Researcher: The target is a DUF1330 domain-containing protein from Alphaproteobacteria, possibly just one domain of it: MKKGYILGQITITDPEKYQKYASETEKIINKFGGRYLVRGGTQSVAEGTPPGNRDVVVEFDSLEKAKEFYHSTEYAEIIDFRKQNSTGYILLVEGY

The starting binder is a nanobody: EVQLVESGGGLVQAGGSLRLSCVASGIRWTFYVFAWYRQPPGNERDWVATIPSAQVQSADSVKGRFTVSRDNAKNTLYLQMNSLEPEDTATYYCWDYRRNIWGQGTLVTVSS

Predicted complex (target, then binder):
């Protein structure tokens, strides 16, 4: 079965408010069977201009599980702390 | 343990400039996000600017006037404040994202 991924490149603006999001995300991700593979690790830009300097990669057992997490009631309660205190993008992507 | 100590505050006339310093000890800078906040008298603490490892972000109210920089060799974060206005009067704090540690603050008073 192909895995599902959340890929994101974001830049934190108000980090104290962003921390209210970040402190809860792993617990919620784990409830949907997900795990972080990259969570704000050191970024080295090989080429191009990334839209953010904080990279995240979360792996789920399927793209459907990633969608369940992203649209969950639990995630909905915290998503605004990310959206209002960062810029960048989030993608839901099927694995190889 | 990480300690944050701000300095450089003081009284300045409107239109003037100040440079604040935040010295961090105990942990390598390359692993942490740091930010400046300010608390005007009688008001809530407001975000001013953030310095992640690659790119600086700042609040709209100070964009173009305040610049954040860092000197990794000295473990020091700077806030350069130009074109100061009386509304910039506040106690300024640096903050360590990973450890949730605040400095004690440095007072900036801008007179008209």

Which site are we looking at?

Modeller: It spans target loop residues T11 to D14, helical P15, E16, Y18, Q19 and A22, loop residue G40, and strand residues N53 and R54. Numbering runs sequentially along each chain, without an antibody scheme. All structures and binding effects here are computed from a model's assessment of the interface, not measured.

Researcher: What does W95Y in the binder's CDR3 do?

Modeller: Predicted binding is weaker. Neither this design nor the start has a reliable placement on the target, so contacts cannot explain why.

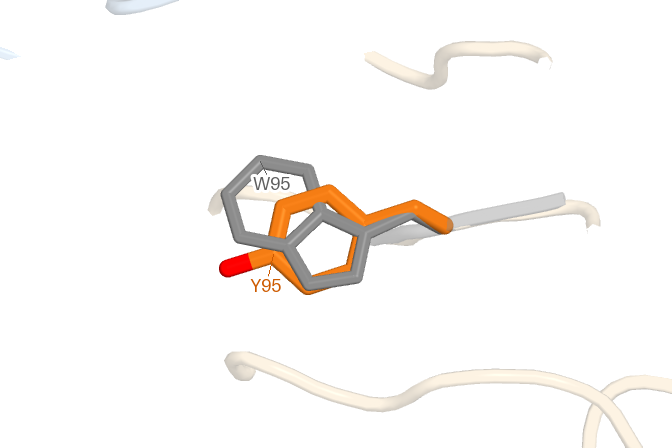
W95Y with the old binder overlaid on the new pose, old side chain gray and new orange; target residues, blue in close-ups, are too distant to appear. Throughout, dashed lines are the polar contacts of just the one model drawn; the discussion ignores those that don't recur across predictions.

Researcher: And W95A/N100Q, both in CDR3?

Modeller: The modelled interface deteriorates. One swap removes an aromatic ring system and the other lengthens an amide, but the binding geometry stays uncertain.

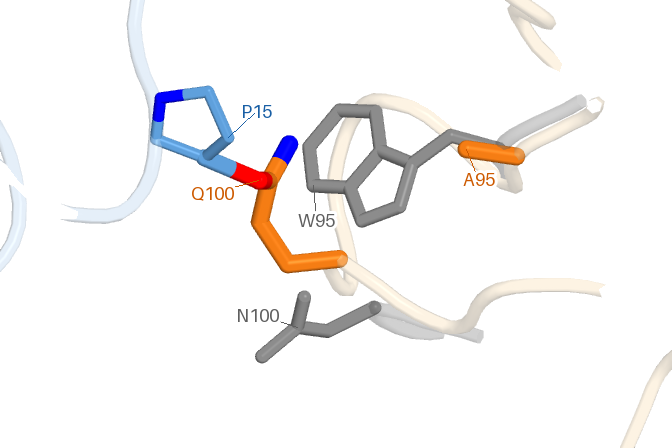
W95A/N100Q near target P15, with the old binder overlaid on the new pose.

Researcher: What about W95S alone?

Modeller: It is expected to reduce affinity, again without trustworthy contacts. Every replacement so far is smaller than tryptophan, suggesting that its broad surface matters.

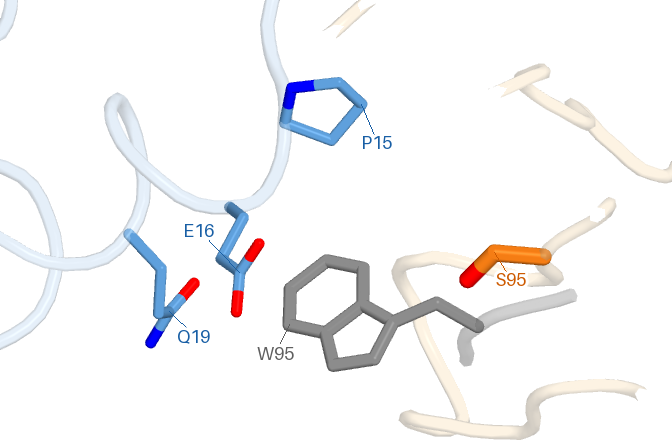
W95S with target P15, E16 and Q19.

Researcher: How does R98H in CDR3 fare?

Modeller: It is predicted to weaken binding. Histidine is shorter than arginine and mostly neutral, but the placement is too uncertain to implicate either property.

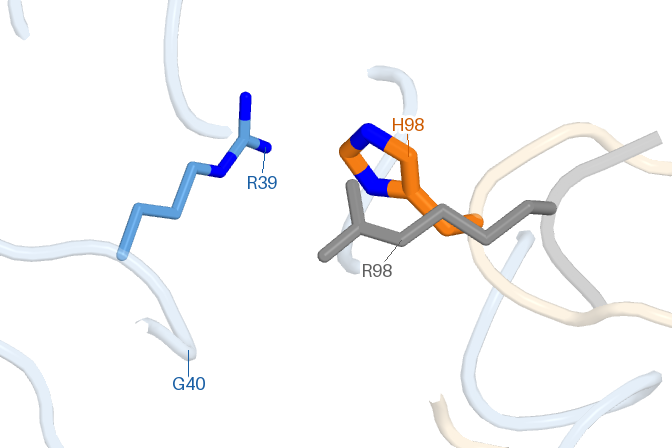
R98H with target R39 and G40.

Researcher: And T50L in CDR2?

Modeller: Predicted binding is weaker. A larger hydrocarbon replaces a hydroxyl-bearing side chain, with no dependable contacts to interpret. The start remains the baseline.

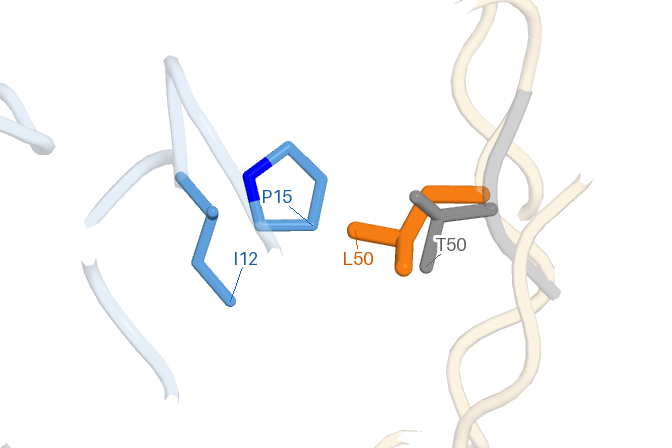
T50L near target I12 and P15, with the old binder overlaid on the new pose.

Researcher: What about P52Y, also in CDR2?

Modeller: The modelled interface improves greatly, and the nanobody now has a well-defined position. Y52 rests against target I12, N53 and R54, hydrogen-bonds to R54, and bonds to N53 through its own backbone. Tyrosine plausibly suits this mixed surface by offering a ring, a hydroxyl and the backbone NH that proline lacks. This becomes the baseline.

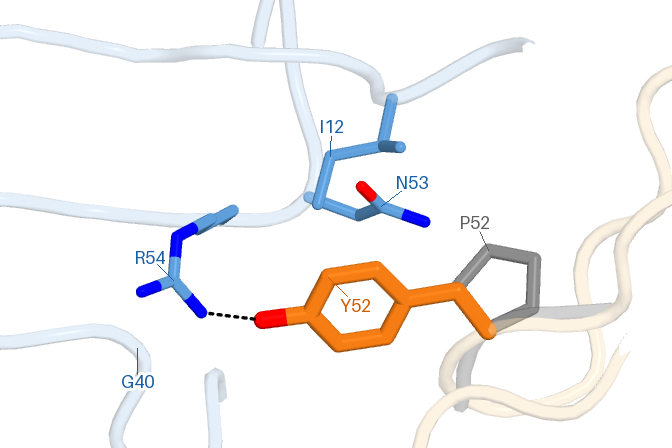
P52Y with target I12, G40, N53 and R54.

Researcher: What happens with T50S/Y52Q?

Modeller: The pair is expected to reduce affinity. Binder T50 hydrogen-bonds to the backbone of target T13 and touches P15; serine keeps only the P15 contact. Q52 merely grazes tyrosine's three partners. Target P15 also gains contact with binder W47 and loses it with A35. Either swap could be responsible.

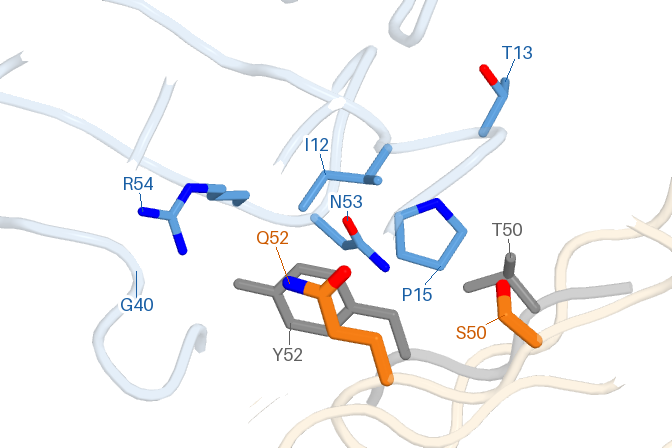
T50S/Y52Q with target I12, T13, P15, N53 and R54.

Researcher: And Y52G/Q57F in CDR2?

Modeller: Predicted binding is much weaker. In the baseline, Y52 engages target I12, N53 and R54 while Q57 lies against target T11; this design has no reliable placement. Losing the tyrosine is a likely cause, though F57 may contribute.

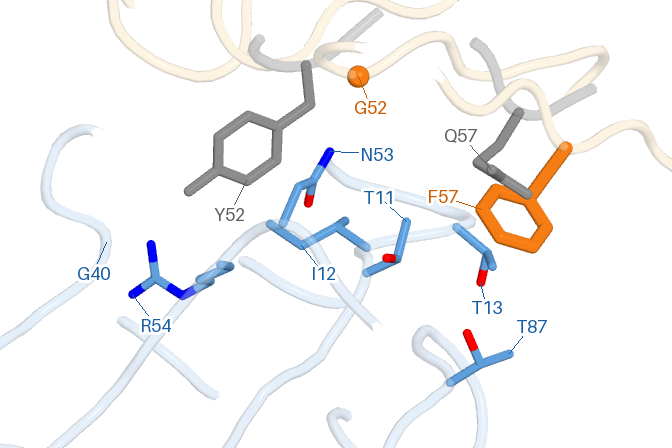
Y52G/Q57F with target T11, I12, N53 and R54.

Researcher: How about Q55T/Y97Q, spanning CDR2 and CDR3?

Modeller: The modelled interface deteriorates, and the nanobody sits differently. Q55 touches and hydrogen-bonds to target N53, whereas T55 only brushes target T49. Y97 lies against target P15, Y18 and Q19, with a backbone hydrogen bond to Q19; Q97 instead bonds to target N53. The two effects cannot be separated.

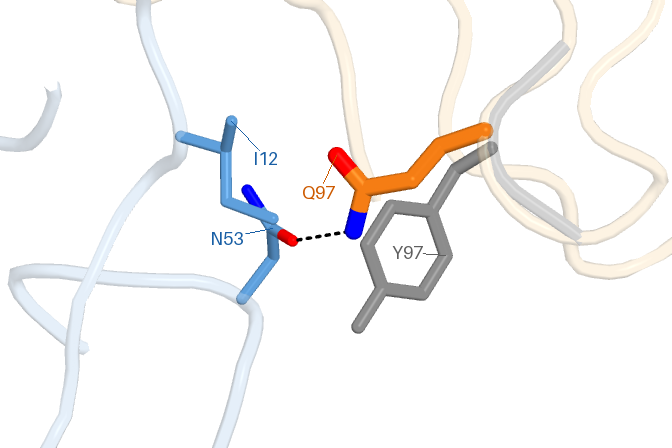
Y97Q near target I12 and N53, with the old binder overlaid on the new pose.

Researcher: What does Y52F do?

Modeller: It is predicted to weaken binding. Phenylalanine still meets target N53 and R54, but the I12 contact and both hydrogen bonds disappear. Since only the hydroxyl is removed, that group probably helps seat the whole residue.

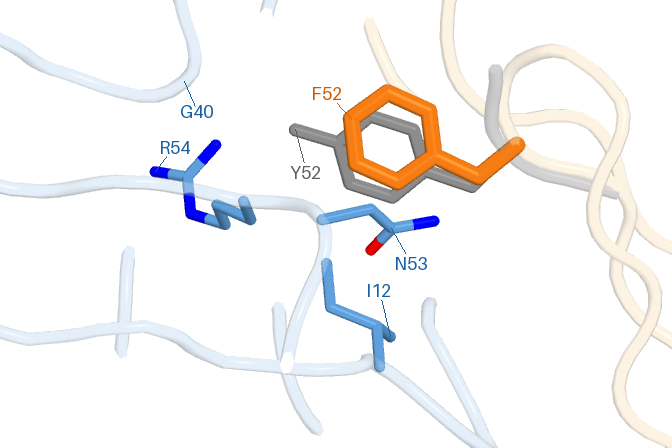
Y52F with target I12, G40, N53 and R54.

Researcher: And Y97W?

Modeller: This swap is expected to enhance affinity. Tryptophan keeps the contacts with target P15, Y18 and Q19, including the backbone hydrogen bond, and also reaches I12 and A22. Its larger ring system seems to cover more nonpolar surface along the helix. The baseline is now P52Y/Y97W.

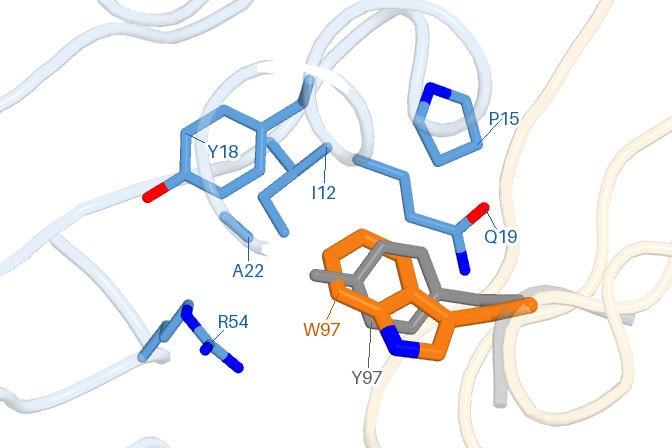
Y97W with target I12, P15, Y18, Q19 and A22.

Researcher: What about T50M/N100Y?

Modeller: The modelled interface deteriorates sharply. The baseline has T50 bonded to target T13 and N100 against target Q19, but this design cannot be placed with confidence. Both side chains grow, so crowding is possible, and methionine also lacks threonine's hydroxyl.

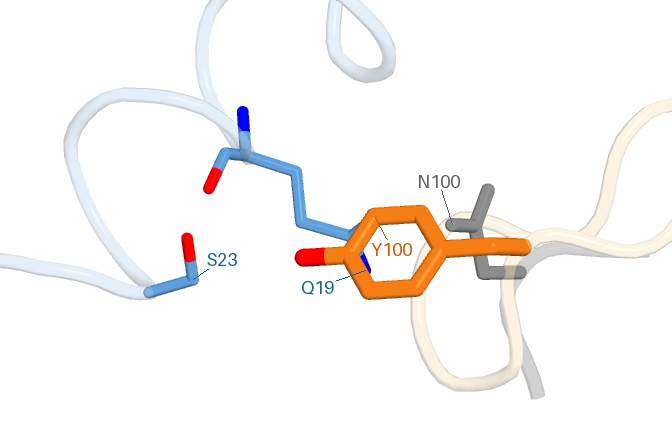
N100Y near target Q19 and S23, with the variant overlaid on the earlier pose.

Researcher: How does Q55G fare?

Modeller: Predicted binding is far weaker. Glycine removes the side chain that meets target N53, and the placement becomes uncertain. The lost interaction, a more flexible CDR2, or both could explain it.

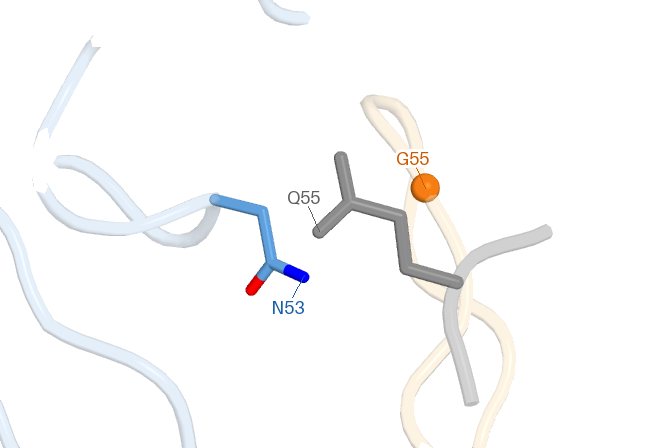
Q55G with target N53.

Researcher: And T50F?

Modeller: It is expected to reduce affinity substantially. F50 touches target I12 and P15 but loses the T13 hydrogen bond. Binder Y32 loses its bond to target R54, and binder V33 and A35 leave P15. New interactions do not compensate: a salt bridge from binder R45 to target E16, and hydrogen bonds from Q57 and W97 to the target backbone at I12 and P15. The bulky ring probably disturbs the fit around P15.

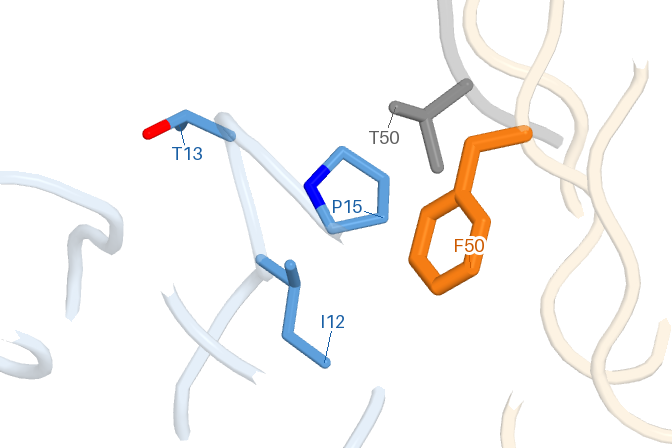
T50F with target I12, T13 and P15.

Researcher: What about V33I/N100S, in CDR1 and CDR3?

Modeller: Predicted binding is stronger. I33 touches target P15 as valine does, while S100 hydrogen-bonds to target Q19, which asparagine only rests against. A snugger fit or the new bond could help, but neither swap is isolated. Both join the baseline.

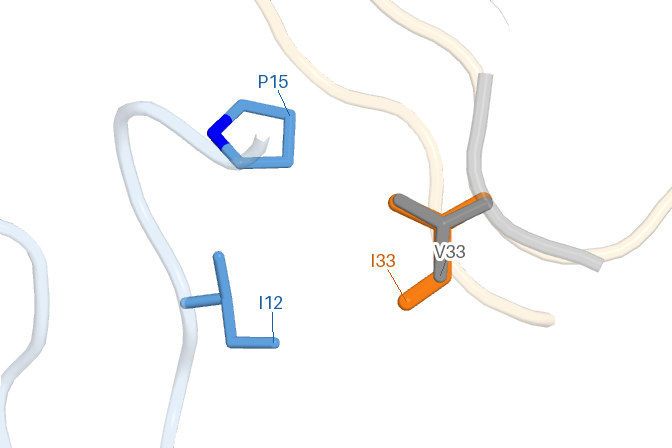
V33I with target I12 and P15.

Researcher: And Y32A/W97Q, in the same two loops?

Modeller: The pair is predicted to weaken binding severely, leaving no dependable placement. In the baseline, Y32 hydrogen-bonds to target R54 and the G40 backbone, while W97 covers the helix and I12. Removing both aromatics probably costs two supports, in unknown proportions.

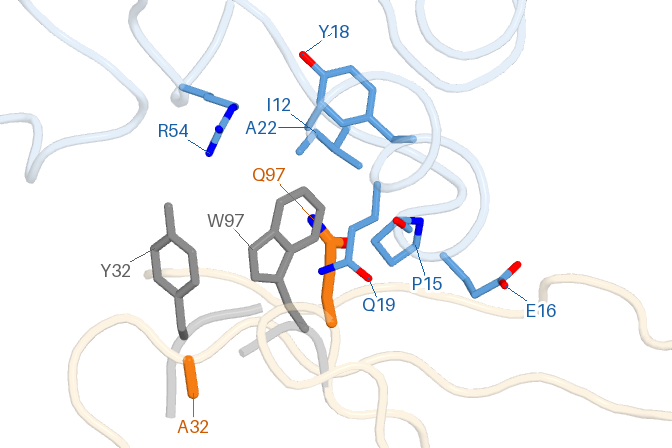
Y32A/W97Q near target I12, P15, Y18, Q19, A22 and R54, with the variant overlaid on the earlier pose.

Researcher: Which design is best overall?

Modeller: V33I/P52Y/Y97W/N100S has a confidently modelled interface and much stronger predicted binding than the start. Its sequence is: EVQLVESGGGLVQAGGSLRLSCVASGIRWTFYIFAWYRQPPGNERDWVATIYSAQVQSADSVKGRFTVSRDNAKNTLYLQMNSLEPEDTATYYCWDWRRSIWGQGTLVTVSS

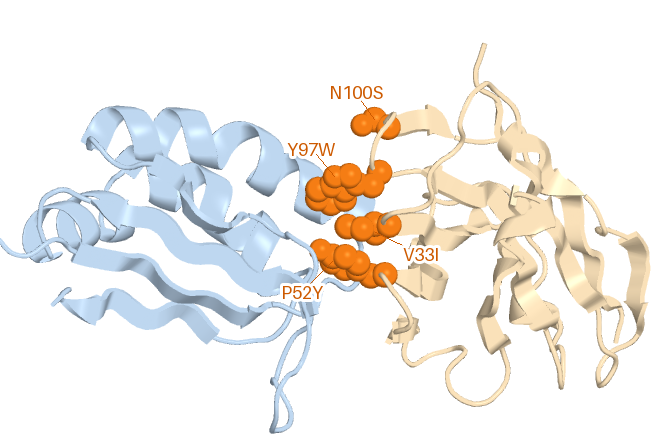
The final complex, with the target pale blue, the binder pale orange and side chains that differ from the start as orange spheres.

Researcher: What does this target want from a binder?

Modeller: The predictions favor two aromatic anchors: tyrosine at 52, with its hydroxyl, against target I12, N53 and R54, and tryptophan at 97 along the helix. They also favor keeping W95, which lies against target P15, E16 and Q19 in the final model.

Polar support comes from T50 bonding to the target T13 backbone and Q55 to target N53. Y32 and S100 add hydrogen bonds, and nonpolar I33 joins A35 against target P15, though the evidence for positions 32, 33 and 100 comes only from paired swaps. Framework Y37, W47 and W102 contact the target's T13 to E16 stretch, but their preferences are untested.

The predictions argue against bulk at binder position 50, smaller residues at 95, glycine at 55, and giving up either aromatic anchor.